Scientist: How does a nanobody grip a surface where greasy side chains lie among charged and polar ones, spread over helix, strand and loop? That is the problem posed by this RNase A-like domain-containing protein from Enterobacterales.

The target sequence is MARHIGQTDEQMIARLGVPKAPARASTFYNIRHAELLISDALSVKGHQIESALKYMQPGSRLRLDHRFNISTGRYIDKGTTSFKKSFGLRVIIEAKKLGDKTYYIVTAYPVP

The starting nanobody is EVQLVESGGGLVQAGGSLRLSCVASGIDLRKSLVAWYRQPPGNERDWVATILGTRTAYADSVKGRFTVSRDNAKNTLYLQMNSLEPEDTATYYCWDRRKNIWGQGTLVTVSS

In silico complex, binder last:
């Protein structure tokens, strides 16, 4: 999470300059905005999450992709020079107990 | 009828204050992620502040100077802007997540 919050242009470019770099680097504008966006996404997807968790084994993960029509942050694709505003959010959750509907957030970051 | 209507913009001297209003119709602002954005002349819309329930987040450029709040009885979102700078000159828009709509905007001009 820390490498997805309030990152500078230089920090994101550095993340893309390593041998096993990801295809893009992204960052939320700041931690408070990230918390609000994540809270909204989990609330909106509450029924979907509950239904999925009913059958998930402990330790298994669920990817949640959520779209906004406002910017969620900034990103840059590997091999490019332009920073762009992101409008998507990805949240990864992990099931705690079978049938318990409890989970924790593994990570979250903006996506295009 | 669903709409958001901004008001309270105008001309103000640097160092001054303004309070913007966003009156919602057909939207319950208590239950939605709502935000202020601004568009400086010739630029894209930039995030200013977001509110979800009682939680708020601010862009770093306005933190400590701007305060977002909501009056549930009036179904109105406010942006209190203090210590205004010429760089705050923009058209200010409110946005609602649940209906995915923007208001028409209200122009704020900060003179030096």
């Amino acid at each position: 999470m820390a490498r997805h919050i309030g990152q500078t242009d230089e920090q994101m470019i550095a993340r893309l300059g390593v041998p096993k770099a990801p295809a893009r680097a992204s960052t939320f504008y700041n931690i408070r905005h990230a918390e609000l966006l994540i809270s909204d996404a989990l609330s909106v997807k509450g029924h979907q999450i509950e239904s999925a968790l009913k059958y998930m084994q402990p330790g298994s993960r669920l990817r949640l992709d959520h779209r906004f029509n406002i910017s969620t942050g900034r990103y840059i694709d590997k091999g490019t020079t332009s920073f762009k505003k992101s409008f998507g959010l990805r949240v990864i959750i992990e099931a705690k107990k079978l049938g318990d509907k409890t989970y924790y957030i593994v990570t979250a970051y903006p996506v295009p | 009828e669903v709409q958001l209507v901004e008001s309270g913009g105008g001309l103000v001297q640097a160092g001054g204050s303004l309070r913007l209003s966003c009156v919602a119709s057909g939207i319950d602002l208590r239950k939605s992620l709502v935000a202020w954005y601004r568009q400086p002349p010739g630029n894209e819309r930039d995030w200013v502040a977001t509110i979800l329930g009682t939680r708020t987040a601010y862009a770093d450029s306005v933190k400590g100077r701007f305060t977002v709040s909501r009056d549930n009885a009036k179904n109105t979102l406010y942006l209190q802007m203090n210590s205004l700078e010429p760089e705050d000159t923009a058209t200010y828009y409110c946005w609602d997540r649940r209906k995915n709509i923007w208001g028409q905007g209200t122009l704020v001009t900060v003179s030096s």

Colleague: It has to cover the greasy patches while giving buried polar groups a partner. All structures and binding effects here are computed predictions, not measurements. Numbering runs sequentially along each chain, with no antibody scheme.

Scientist: Take L52V, in the binder's CDR2. Leu52 rests against the target's helical Leu36.

Colleague: Computed binding goes down sharply, and no reliable pose emerges. Valine is shorter and branches next to the backbone, so it may fit this spot poorly.

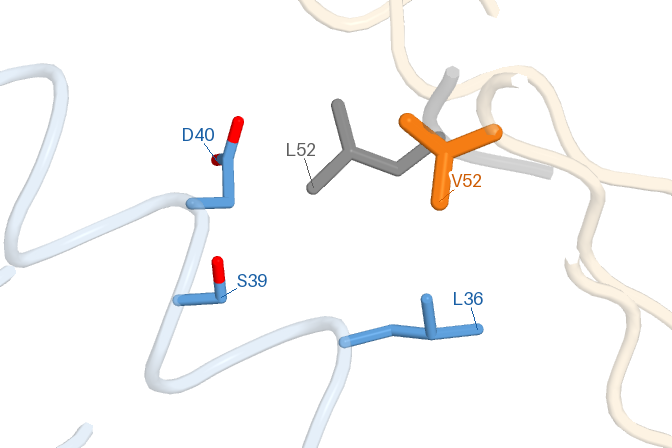
The L52V edit near target Leu36, Ser39 and Asp40, with the old side chain gray, the new one orange and target residues blue. Throughout, dashed lines are the polar contacts of just the one model drawn; the description keeps to bonds found in a majority of the models.

Scientist: What about D28T in CDR1, where Asp28 has no lasting contact with the target?

Colleague: Computed binding goes up, making this variant the current lead. Thr28 makes no lasting contact either, though the backbone of binder Asn100 gains a hydrogen bond to target Asn69. Any effect is probably indirect.

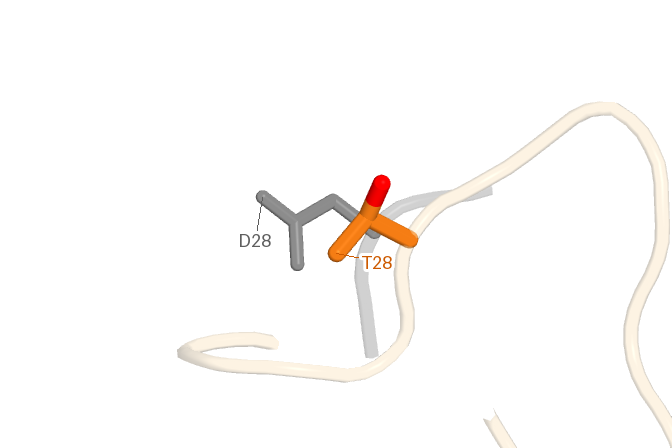
The D28T edit, with no target residue near enough to draw.

Scientist: Also in CDR1, Leu33 touches the target's Leu36 and Asp40. What does L33W do?

Colleague: It sends computed binding down. Tryptophan additionally reaches target Leu37, Phe68 and Ile70, but binder Glu44 and Arg45 lose their bonds to target Lys85, and binder Arg55 leaves Leu36. The bulky ring may shift the whole nanobody.

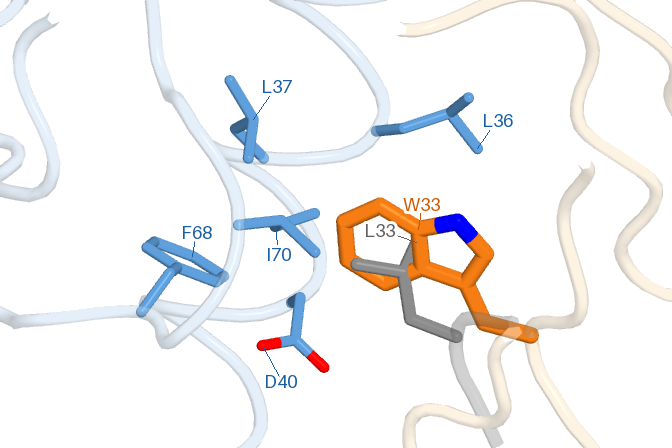
The L33W edit beside target Leu36, Leu37, Asp40, Phe68 and Ile70.

Scientist: Suppose L33M comes with Y58T, W95Q and N100L. Besides Leu33's contacts, Tyr58 bonds through its backbone to target Asn30, Trp95 and Asn100 hydrogen-bond to target Asn69, and Trp95 lies against target Ile70.

Colleague: Computed binding is about level, so the current lead stays. Met33 extends to Leu37, Phe68 and Ile70, and Thr58 keeps the backbone bond, but Gln95 and Leu100 only graze the target. Gains and losses may cancel.

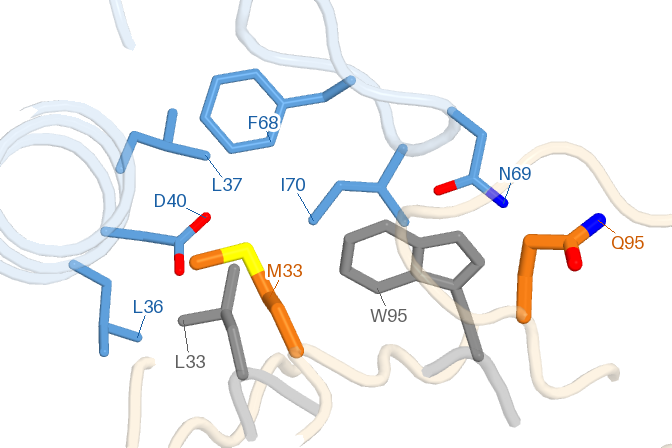
The L33M and W95Q edits beside target Leu36, Leu37, Asp40, Phe68, Asn69 and Ile70.

Scientist: And K31E, R55I, R97Q and R98K? Lys31 and Arg98 have no stable contacts. Arg55 touches target Leu36 and hydrogen-bonds to Ser39. Arg97, in CDR3, forms a salt bridge with target Asp40, hydrogen-bonds to His66 and leans on Phe68.

Colleague: Computed binding goes down a long way, and the nanobody docks differently. Ile55 now meets target Asp9, Glu10, Ile13 and Phe83, while Gln97 bonds to the backbone of Leu16 and Gly79. Losing both interface arginines may release the original pose.

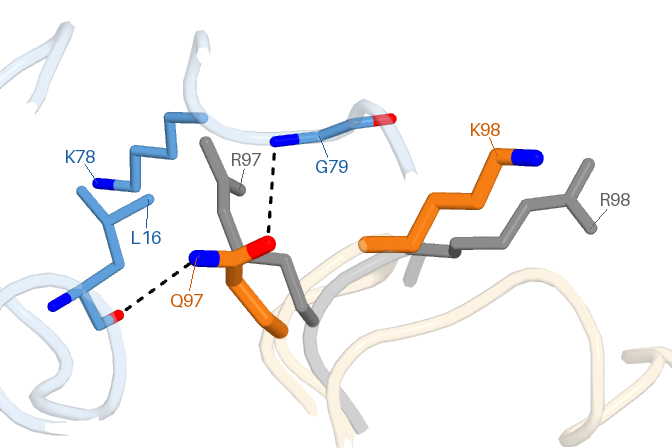
The R97Q and R98K edits, with the binders superimposed, near target Leu16, Lys78 and Gly79.

Scientist: Consider L52I, T56R, W95V and N100H. Leu52 touches target Leu36, Thr56 brushes Arg32 and Leu36, and Trp95 and Asn100 hold the Asn69 loop.

Colleague: Down goes computed binding, by a wide margin, with no dependable pose. Isoleucine branches as valine does, which may matter at 52, but the other edits could be responsible.

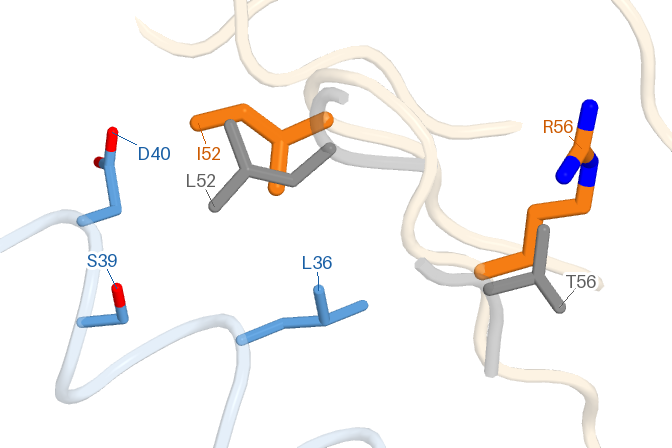
The L52I and T56R edits near target Leu36, Ser39 and Asp40.

Scientist: What about R55Y alone, at the CDR2 arginine that meets target Leu36 and Ser39?

Colleague: Computed binding goes far down, and the placement is uncertain. Tyrosine can donate a hydrogen bond, but its rigid ring probably cannot follow arginine's path to Ser39.

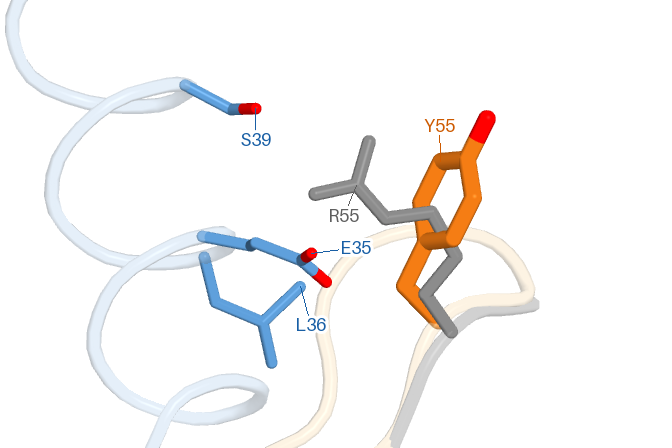
The R55Y edit, overlaid on the earlier pose, near target Glu35, Leu36 and Ser39.

Scientist: And R97Y, where arginine engages target Asp40, His66 and Phe68?

Colleague: That takes computed binding down steeply, leaving no trustworthy pose. The salt bridge is no longer possible, and a ring anchored here may not fit.

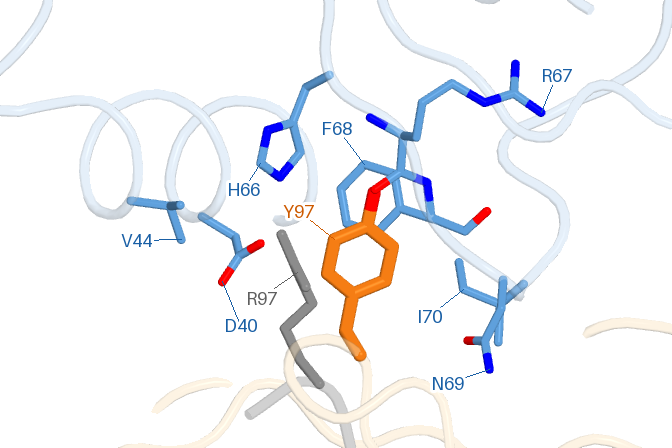
The R97Y edit, overlaid on the earlier pose, near target Asp40, Val44, His66, Arg67, Phe68, Asn69 and Ile70.

Scientist: R97Q puts a flexible, polar side chain in place of those same contacts. How does it fare?

Colleague: Computed binding again goes down heavily, without a settled pose. Glutamine is shorter and neutral, so it may leave the target's Asp40 and His66 without a good partner.

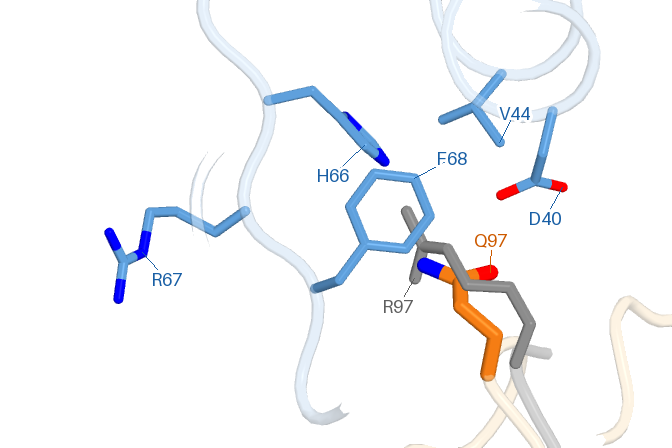
The R97Q edit near target Asp40, Val44, His66, Arg67 and Phe68.

Scientist: Take L33I, L52H, R55A and N100Y. The first three old residues all touch target Leu36, and Asn100 bonds to Asn69.

Colleague: This variant drives computed binding far down and has no convincing placement. Much of the cover over the target's helix changes at once, but no single edit can be blamed.

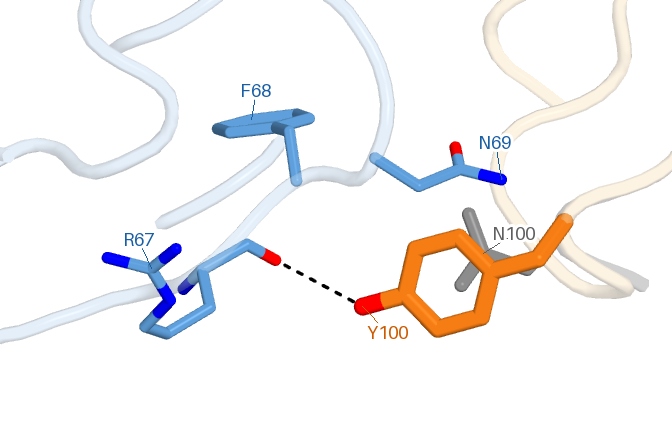
The N100Y edit near target Arg67, Phe68 and Asn69.

Scientist: How about L33M, L52I, Y58E and R97P? The leucines meet target Leu36, Tyr58's backbone meets Asn30, and Arg97 pairs with Asp40.

Colleague: Computed binding goes down severely, and the pose is unresolved. Proline removes the charge and constrains CDR3, a plausible cause, though the branched Ile52 is also suspect.

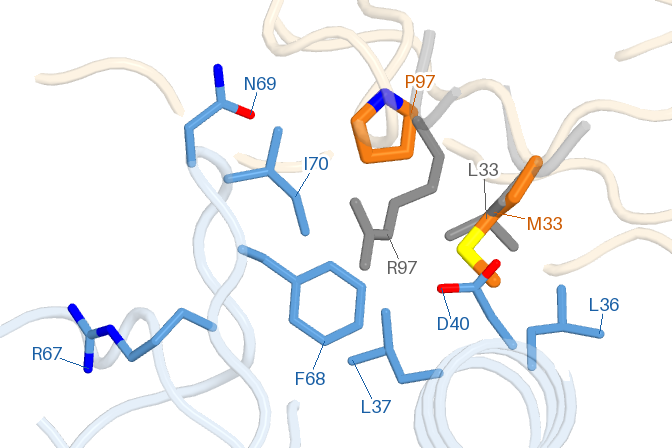
The R97P and L33M edits, overlaid on the earlier pose, near target Leu36, Leu37, Asp40 and Arg67 through Ile70.

Scientist: And A57G, R97Y, N100D and I101K? Ala57 nestles against target Arg32, His33 and Leu36. Arg97 holds Asp40, Asn100 holds Asn69, and Ile101 has no regular contact.

Colleague: There is a large move down in computed binding, with no credible pose. R97Y does that alone, so this says little about the other edits.

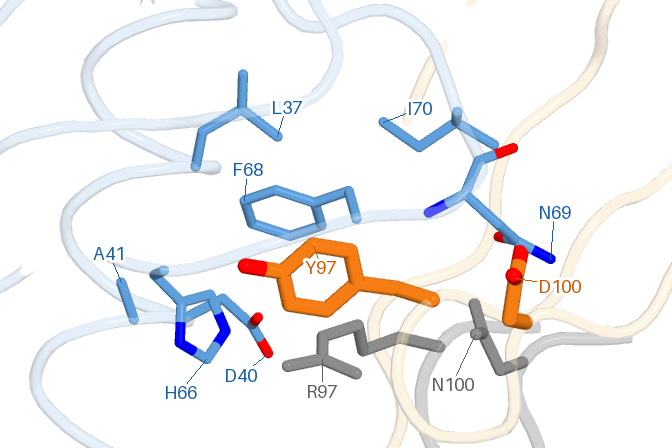
The R97Y and N100D edits, overlaid on the earlier pose, near target Leu37, Asp40, Ala41, His66, Phe68, Asn69 and Ile70.

Scientist: R55D reverses the charge at the residue touching target Leu36 and Ser39. What follows?

Colleague: Computed binding goes down markedly. Asp55 only skims target Arg32 and Leu36, and the Ser39 bond is gone, although binder Thr56 gains a backbone bond to Arg32. Aspartate is probably too short, and the target's nearby Glu35 may repel it.

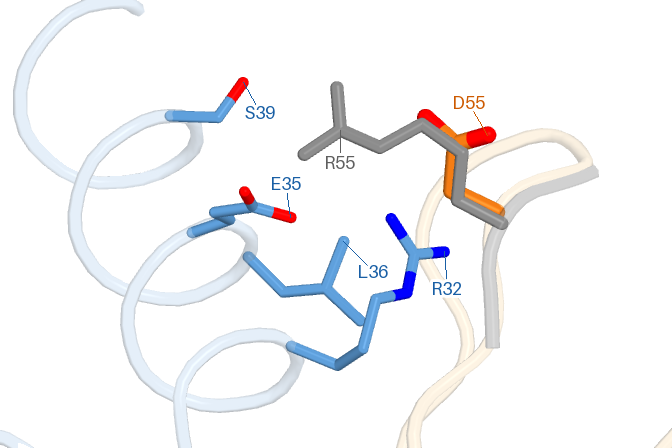
The R55D edit near target Arg32, Glu35, Leu36 and Ser39.

Scientist: Consider L33R, T50I, A57L and N100W. Leu33, Thr50 and Ala57 surround target Leu36, while Asn100 meets Asn69.

Colleague: With these, computed binding goes far down and no firm pose appears. Every edit adds bulk, so crowding is a reasonable guess.

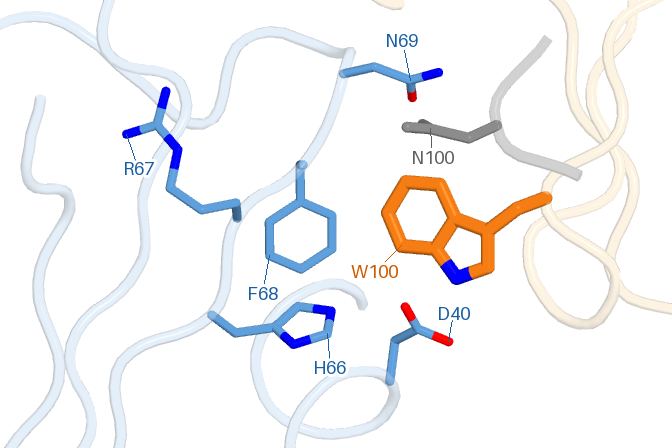
The N100W edit near target Asp40 and His66 through Asn69.

Scientist: What if L52A trims the leucine lying against target Leu36?

Colleague: Computed binding goes down, though less than with valine. Ala52 hardly reaches Leu36, and binder Ala57 loses touch with target His33. Since the smaller residue costs less, valine's trouble may be its shape as well as its length.

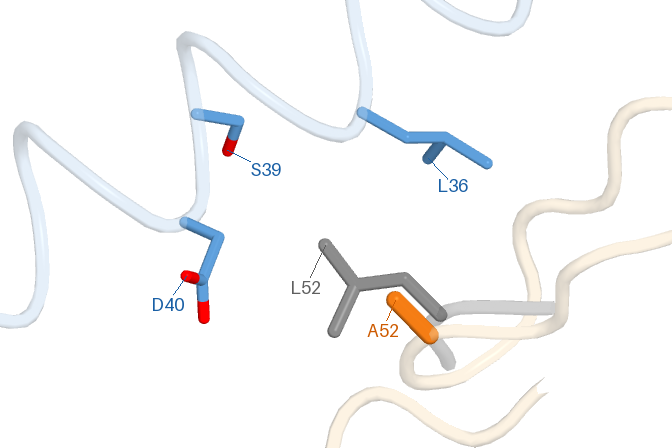
The L52A edit near target Leu36, Ser39 and Asp40.

Scientist: And R55F, again replacing the contacts with target Leu36 and Ser39?

Colleague: It pulls computed binding down sharply, and the pose is indeterminate. Phenylalanine cannot hydrogen-bond to Ser39. Together with tyrosine and aspartate, it suggests this position suits a long, flexible, positive donor.

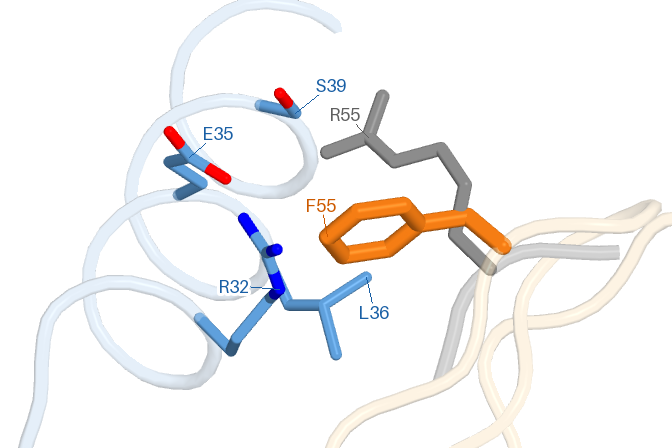
The R55F edit near target Arg32, Glu35, Leu36 and Ser39.

Scientist: What does Y58V do in CDR2? Tyr58's contact is its backbone bond to target Asn30.

Colleague: Computed binding goes up, and this becomes the current lead. Val58 keeps the same bond, so the contacts do not explain the gain. Valine favors extended backbone shapes and might steady this stretch.

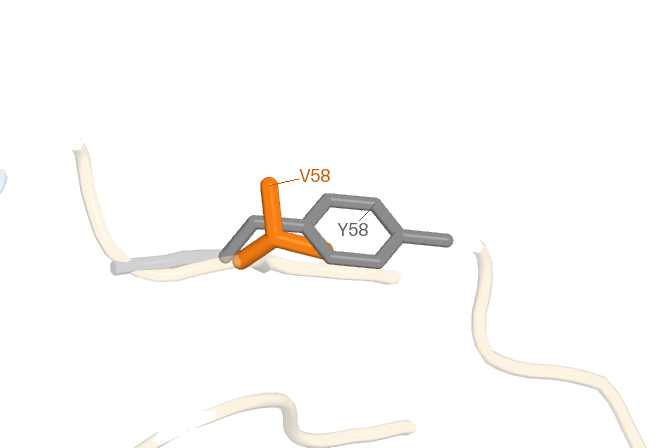
The Y58V edit, with no target residue near enough to draw.

Scientist: Take L52K, W95I, R97A and R98Y. In the current lead, Leu52 touches target Asp40, and Trp95 meets Phe68, Asn69 and Ile70. Arg97 holds Asp40, His66 and Phe68, while Arg98 has no persistent contact.

Colleague: Computed binding goes up, giving a new current lead. Lys52 forms a salt bridge with Asp40. Tyr98 hydrogen-bonds to Asp40 and His66, lies against Phe68, and bonds through its backbone to Asn69. Ala97 touches Ile70 and pairs backbones with Asn69, while Ile95 only grazes that loop. Binder Leu33 and Ala35 also reach Ile70, though Asn100 loses its backbone bond. Lys52 and Tyr98 seem to share Arg97's former job, which could explain why its removal is tolerated here, but no edit can take the credit alone.

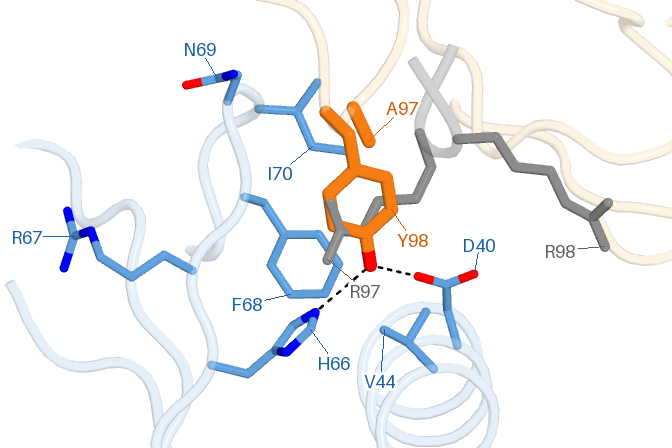
The R97A and R98Y edits near target Asp40, Val44, His66, Arg67, Phe68, Asn69 and Ile70.

Scientist: Which design is best overall?

Colleague: That one, carrying D28T, L52K, Y58V, W95I, R97A and R98Y. Its computed binding is far above the start, and its interface is predicted with confidence.

Its sequence is EVQLVESGGGLVQAGGSLRLSCVASGITLRKSLVAWYRQPPGNERDWVATIKGTRTAVADSVKGRFTVSRDNAKNTLYLQMNSLEPEDTATYYCIDAYKNIWGQGTLVTVSS

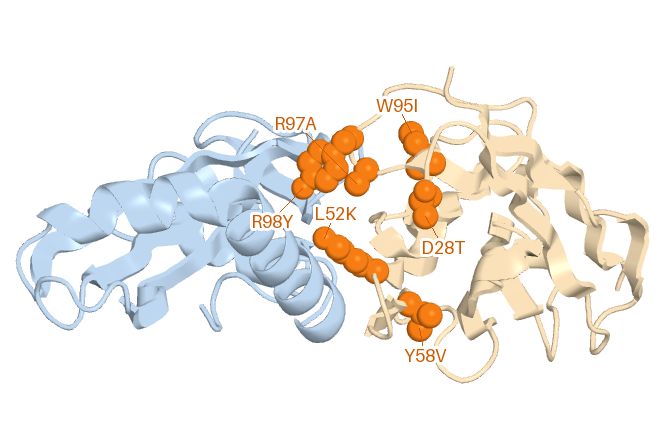
The whole final complex, with the target pale blue, the binder pale orange and side chains that differ from the start as orange spheres.

Scientist: So what does this target want from a binder?

Colleague: The predictions favor a positive partner for target Asp40, with hydrogen bonding to His66 and cover for Phe68. Binder Arg97 supplies these, or Lys52 and Tyr98 do alongside a small Ala97. They also favor Arg55 reaching target Ser39, and modest nonpolar side chains, Leu33 and Ala35, against target Ile70.

Along the target's helix, binder Thr50 and Ala57 sit closely against His33, while valine at 58 keeps the backbone bond to target Asn30. The nanobody's framework contributes too: Glu44 and Asp46 pair with target Lys85, Trp47 lies against Tyr29 and His33, and Tyr37 meets Ile70 and Ser71. Away from the interface, threonine is favored over aspartate at 28.

The predictions argue against tryptophan at binder position 33, valine or alanine at 52, a ring or aspartate at 55, and removing Arg97 without giving the target's Asp40 and His66 new partners.